# Shaping a nanobody against the HicA toxin

An arginine stood on a helix of our target, with a lysine and another arginine close by. That target was a HicA family toxin, from a bacterial type II toxin-antitoxin system.

The target sequence: MPAITPKKILKFLRRKGFYISRQSGSHMILHHEKDATKRVTIPIHNKDLKQGTLTSILKQAGIEKKEIFKRQ

The starting nanobody: QVQLVESGGGLVQAGGSLRLSCAASGRTSSIIRMGWFRQAPGKEREFVAAINLDLGSTYYADSVKGRFTISRDNAKNTVYLQMNSLKPEDTAVYYCAAESLYYNGDTLIYKTYWGQGTQVTVSS

Structure prediction before any mutation:
Amino acid sequence: MPAITPKKILKFLRRKGFYISRQSGSHMILHHEKDATKRVTIPIHNKDLKQGTLTSILKQAGIEKKEIFKRQ
Amino acid sequence: QVQLVESGGGLVQAGGSLRLSCAASGRTSSIIRMGWFRQAPGKEREFVAAINLDLGSTYYADSVKGRFTISRDNAKNTVYLQMNSLKPEDTAVYYCAAESLYYNGDTLIYKTYWGQGTQVTVSS
Repeated sequence: MPAITPKKILKFLRRKGFYISRQSGSHMILHHEKDATKRVTIPIHNKDLKQGTLTSILKQAGIEKKEIFKRQ
Repeated sequence: QVQLVESGGGLVQAGGSLRLSCAASGRTSSIIRMGWFRQAPGKEREFVAAINLDLGSTYYADSVKGRFTISRDNAKNTVYLQMNSLKPEDTAVYYCAAESLYYNGDTLIYKTYWGQGTQVTVSS
């Protein structure tokens, strides 16, 4: 699975209707504009996301991994 | 770090139109979204419209859908609010806002900047 940074995953999630609701400690909290139950936590660092972290982010967002690598 | 200057406000009759402009300067490369809020006397500031500068998508408050259009200048960090079919209830100070996202060292920073506001008055 290709490497991806927090800024890049944030851009993808914003395209999917998520917005930044606040910054909390070392993370940003995103909510979905149409589904208040969708809440995603993103680390605030300038490094590639570990695969486990990326998997967790996508699961929280309800997004399959193939969507992020096919939507350029 | 980001400065926003609104213009285009004024007095207009009900049913009329106005176009607001917001020019961003300073650290503009970090701006990911710009938009408009408004505040009438004695009321809370409310969302009006926004545009994602990197994605192009637009958002509107229900009270202005179909009457207001937000757009941007592709060559400059300027956004516009075209306000048509204006009503006395649209009377307010309109504020431009910009959302900025950038790295400071290893930390991703999110900040919102505000303009000074421009008065829109709609007479009956």

Every gain, loss and tie described here, like every structure, was estimated by computation and not measured. Each step made substitutions in the best design so far, the parent sequence, and was compared with it. Residues were numbered sequentially along each chain, without an antibody scheme.

## The CDR3 loop

We began with L101Y in the nanobody's CDR3, which was predicted to be neutral. Neither the leucine nor the larger tyrosine version could be placed reliably on the target, so the starting design stayed.

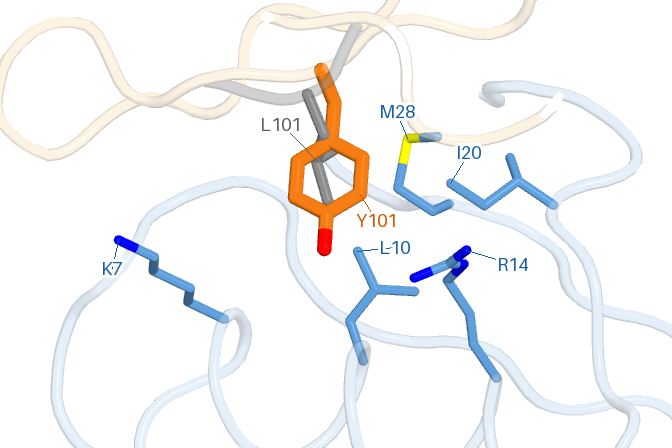
L101Y near target K7, L10, R14, I20 and M28, with the old side chain gray, the new one orange and target residues blue. In every panel, a dashed line is a polar contact in that particular model; some don't hold up in repeat predictions, and the text doesn't count them.

Next, Y103N with Y110L ranked lower. CDR3 gave up two aromatic rings, but with the binding geometry still uncertain, no contact could explain the drop. Both tyrosines were retained.

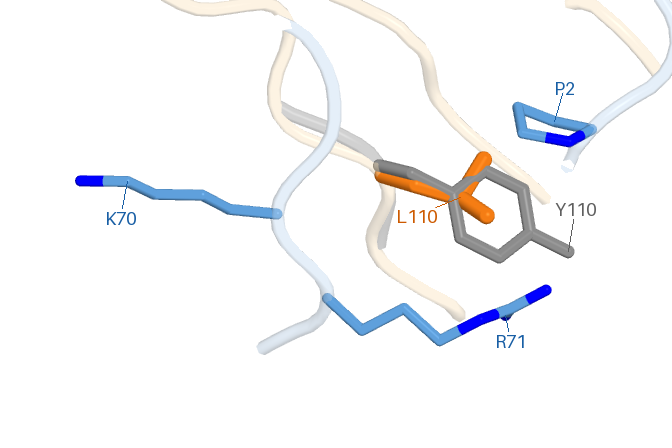
Y110L near target P2, K70 and R71, with the old binder laid onto the new pose.

E99Q, in the same loop, was predicted to improve binding. The nanobody now settled into a defined position, with its Q99 hydrogen-bonded to the backbone of target I20, on a strand. Glutamine has roughly glutamate's shape but is uncharged and can donate a hydrogen bond, which plausibly suited that backbone. Q99 entered the parent sequence.

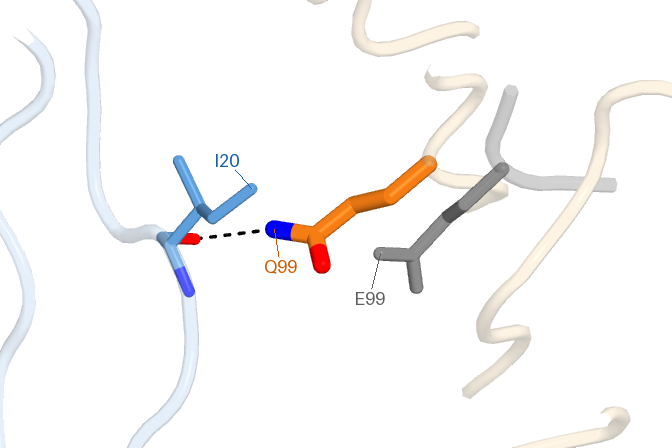
E99Q beside target I20.

## CDR2 and CDR3 across the target's surface

For Y59H in CDR2 with T107Y in CDR3, the predicted effect was positive. Histidine rested against target E33, as the tyrosine had. At binder position 107, threonine had touched target I44, and the new ring reached H45 as well. That broader cover of the target's loop may have helped, though this step could not separate the substitutions. Both were kept.

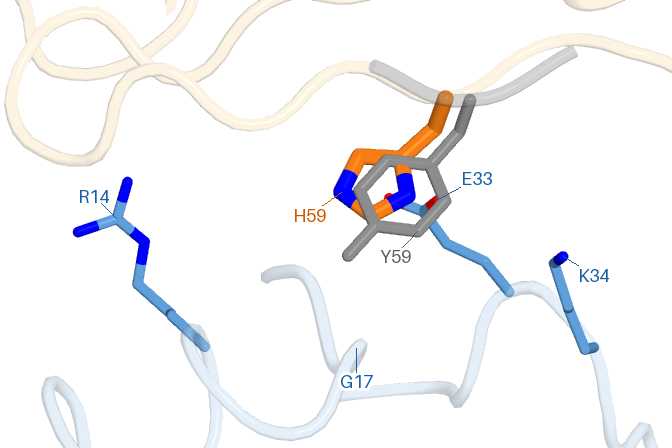
Y59H among target R14, G17, E33 and K34.

L55F in CDR2 with Y110V in CDR3 ranked far higher. Leucine had lain against target R14 and R15, and phenylalanine added K11. These charged helix residues have long hydrocarbon stems on which a ring can rest. Meanwhile, binder position 110 kept target I20 and exchanged R22 for M28, a more hydrophobic neighbor for valine. Either change could have driven the gain, and both went forward.

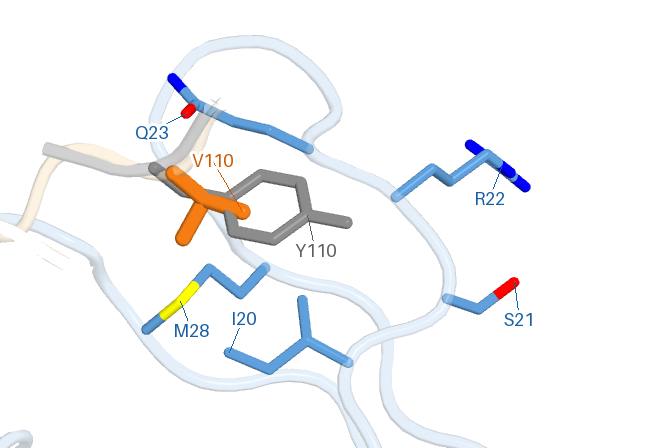
Y110V with target I20, S21, R22, Q23 and M28.

The reversal Y107T, on its own, was predicted to be deleterious. Threonine still touched target I44 and hydrogen-bonded to H45, but the packing against H45 was gone, and binder L108 lost target K7. Apparently the ring's broad surface was worth more than that hydrogen bond. Y107 stayed.

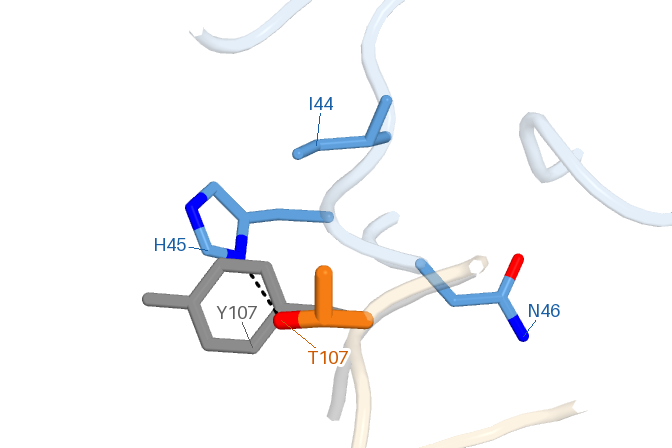
Y107T beside target I44, H45 and N46.

## The basic helix and the neighboring strand

D54E, F55I and H59Y, all in CDR2, together ranked about level with the parent sequence. Aspartate had formed a salt bridge with target R14, whereas the longer glutamate paired with K11, R14 and R15. Isoleucine, however, held only R15 of that helix, while tyrosine lay against target Y19 and E33 without histidine's bond to the E33 backbone. Nearby polar contacts also rearranged. Gains and losses may have cancelled, and nothing was adopted.

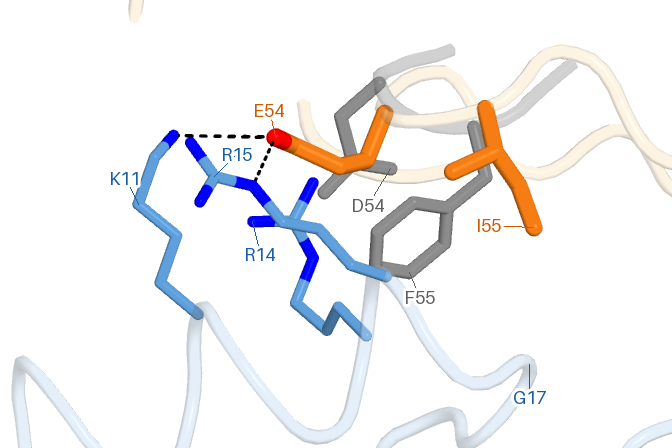
D54E and F55I with target K11, R14, R15 and G17, the old binder laid onto the new pose.

Back in CDR3, Q99V ranked far worse. Valine's side chain could not replace the hydrogen bond to the backbone of target I20, and the nanobody no longer had a dependable placement. Since glutamate had also left it unplaced, removing the charge seemed insufficient, and the amide itself probably mattered. Q99 remained.

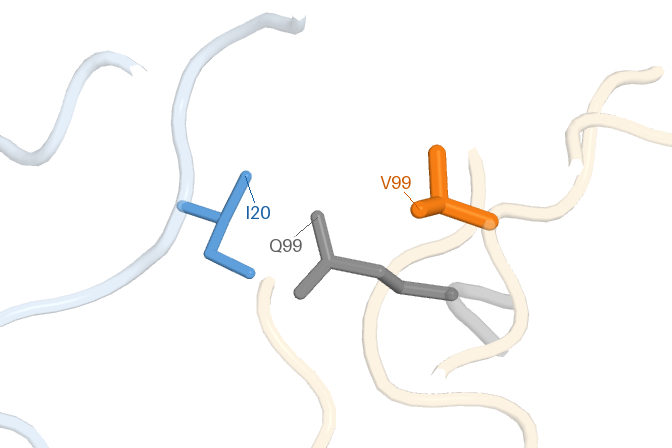
Q99V beside target I20.

N52D in CDR2 was predicted to be beneficial. Asparagine had only grazed target R14 and E33, but aspartate, almost the same size, formed a salt bridge with R14. Binder S57 gained a hydrogen bond to target E33, and binder H59 reached target Y19, although some polar links vanished, including the salt bridge from binder R33 to target E33. Matching the helix's positive charge was the likely advantage, and D52 was carried forward.

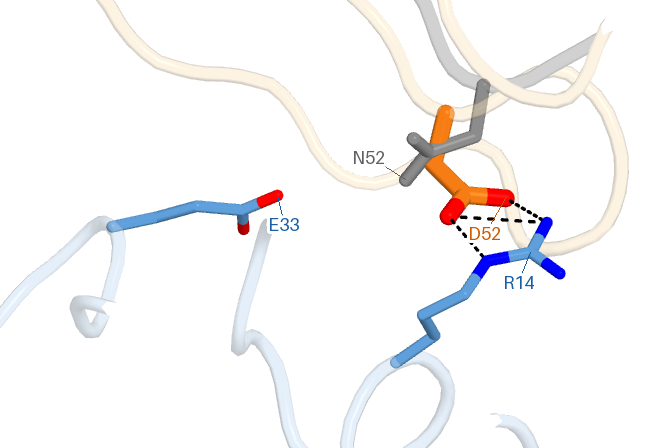
N52D with target R14 and E33.

The combination of F55I, H59Y and Y107R had a strongly negative predicted effect. Isoleucine lost the ring's contact with target K11, tyrosine lost target Y19, and binder S57 let go of target E33. Arginine still lay against target I44 and H45, though it brought positive charge toward a basic protein. Contacts gained elsewhere evidently did not compensate. The set was dropped, with no single cause established.

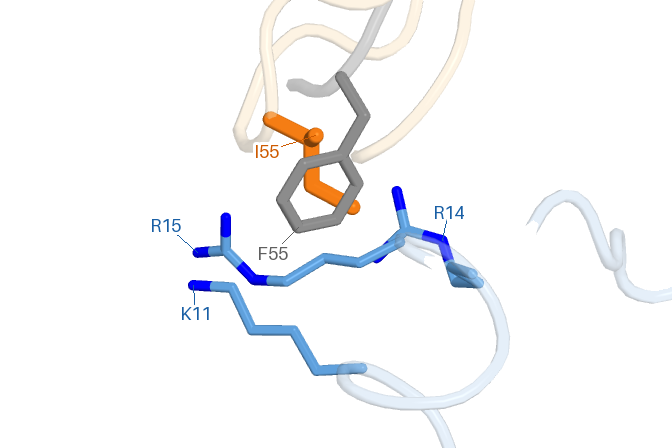
F55I against target K11, R14 and R15.

F55L with H59Y was predicted to impair binding. Again position 55 lost target K11, position 59 lost target Y19, and the binder's S57 hydrogen bond disappeared. New salt bridges, from binder R33 to target E33 and binder D54 to target K11, did not rescue it. This suggested that added charge pairs could not simply replace the lost fit, and the parent sequence stood.

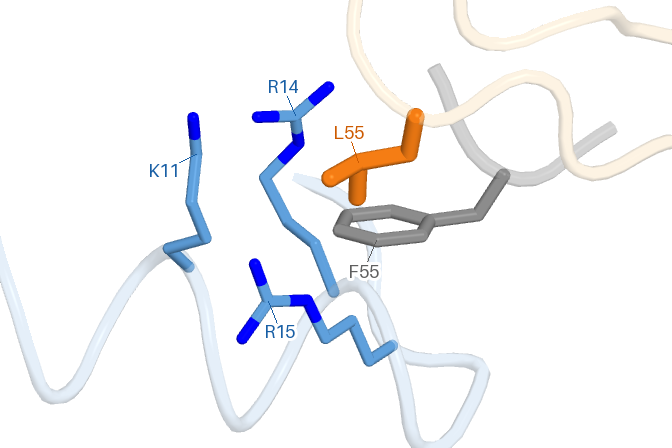
F55L against target K11, R14 and R15.

D54T alone left the ranking essentially unchanged. The salt bridge to target R14 became a hydrogen bond to the same residue. A neutral polar group seemed adequate here, perhaps because binder D52 already supplied a countercharge. D54 was retained.

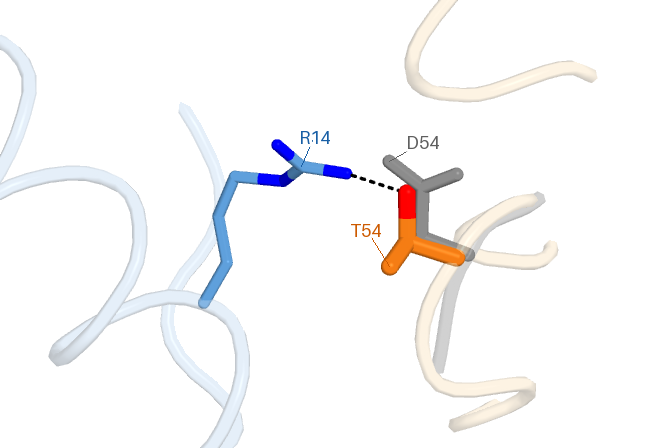
D54T beside target R14.

F55V with Y107F ranked much lower. The small, branched valine touched target K11 and R15 but missed R14, while phenylalanine preserved the contacts with target I44 and H45. Binder S57 and H59 also lost their respective holds on target E33 and Y19. Poorer cover of the helix was a reasonable suspect, although the missing tyrosine hydroxyl could have contributed. Neither substitution was kept.

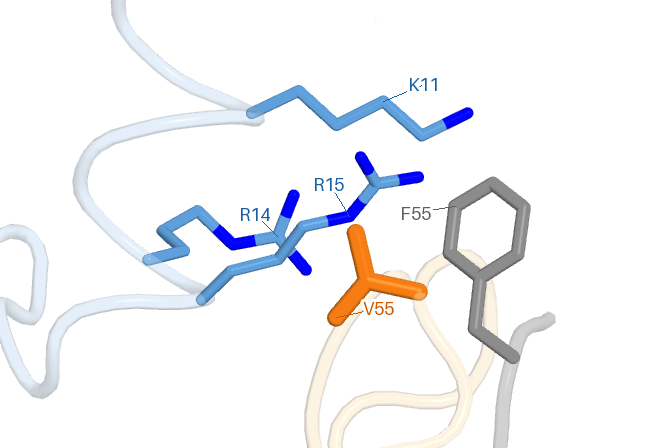
F55V with target K11, R14 and R15, the old binder laid onto the new pose.

D54R with F55G was predicted to be strongly deleterious. Where the parent sequence had an acid and a ring against the helix, this variant gave no trustworthy complex to inspect. Arginine would presumably be repelled by target K11, R14 and R15, and glycine offered no side chain to cover them. The pair was discarded.

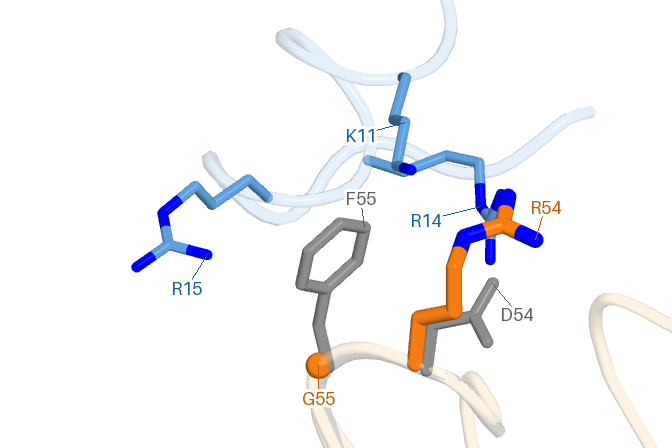
D54R and F55G near target K11, R14 and R15, the variant laid onto the earlier design's pose.

## From the helix to the loop around target N46

D54E, H59Q and Y103L together ranked higher. Glutamate bridged to target K11 as well as R14. Glutamine kept the packing against target Y19 and E33 and added a hydrogen bond to Y19. In CDR3, leucine touched target N46 as tyrosine had, and binder D106 gained packing and a salt bridge with target K47. Several of these polar links may have shared in the gain, and all three substitutions joined the parent sequence.

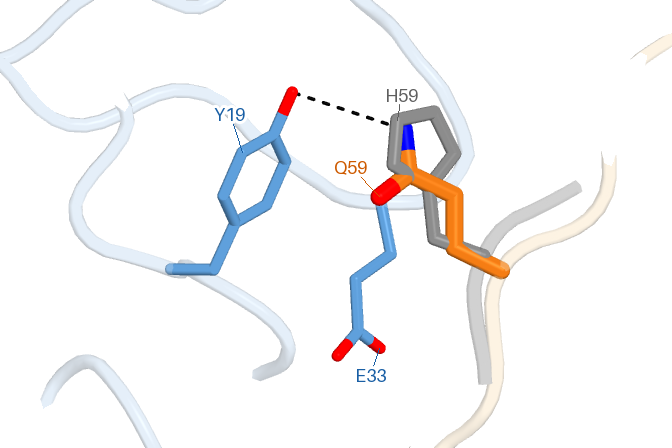
H59Q with target Y19 and E33.

For D106E with L108K in CDR3, the predicted effect was negative. The backbone hydrogen bonds to target N46 and I44 survived, but glutamate lost aspartate's hold on K47. Leucine had nestled among target P6, K7, M28 and I44, whereas lysine packed only against K7 and hydrogen-bonded to N46. Binder L101 and L103 also lost their contacts with target L10 and N46. Both acid length and hydrophobic fit may have mattered, and neither substitution was adopted.

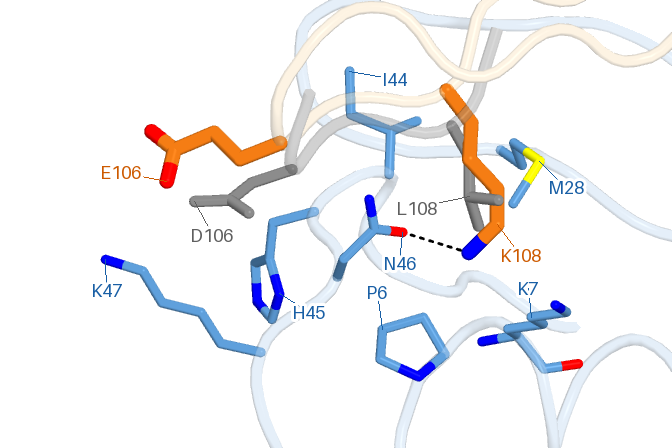
L108K and D106E with target P6, K7, M28 and I44 through K47.

## What this target asked of a binder

The best design carried N52D, D54E, L55F, Y59Q, E99Q, Y103L, T107Y and Y110V. It ranked far above the start, with a confidently predicted interface.

Its sequence: QVQLVESGGGLVQAGGSLRLSCAASGRTSSIIRMGWFRQAPGKEREFVAAIDLEFGSTQYADSVKGRFTISRDNAKNTVYLQMNSLKPEDTAVYYCAAQSLYLNGDYLIVKTYWGQGTQVTVSS

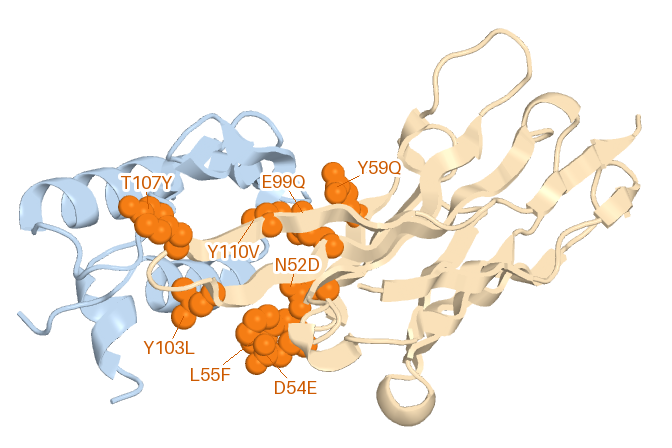
The final complex, target pale blue and binder pale orange, with side chains that differ from the start as orange spheres.

Against the target's K11, R14 and R15, the predictions favored acids beside an aromatic ring: binder D52, E54 and F55. The benefit of D52 was shown in isolation, while position 54 also tolerated threonine. F55 was never changed alone, but variants without it fell or at best tied once it was established. Nearby, binder Q59 offered a polar partner to target Y19.

In CDR3, the predictions favored glutamine at 99 for the backbone of target I20, and tyrosine at 107 over target I44 and H45. With less direct support, they favored hydrophobic L108 and V110 near target M28, and a short acid at 106 for target K47. The things to avoid were glutamate or valine at 99 and threonine at 107, and, judging only from combined substitutions, smaller side chains at 55 and positive charge at 54, 107 or 108.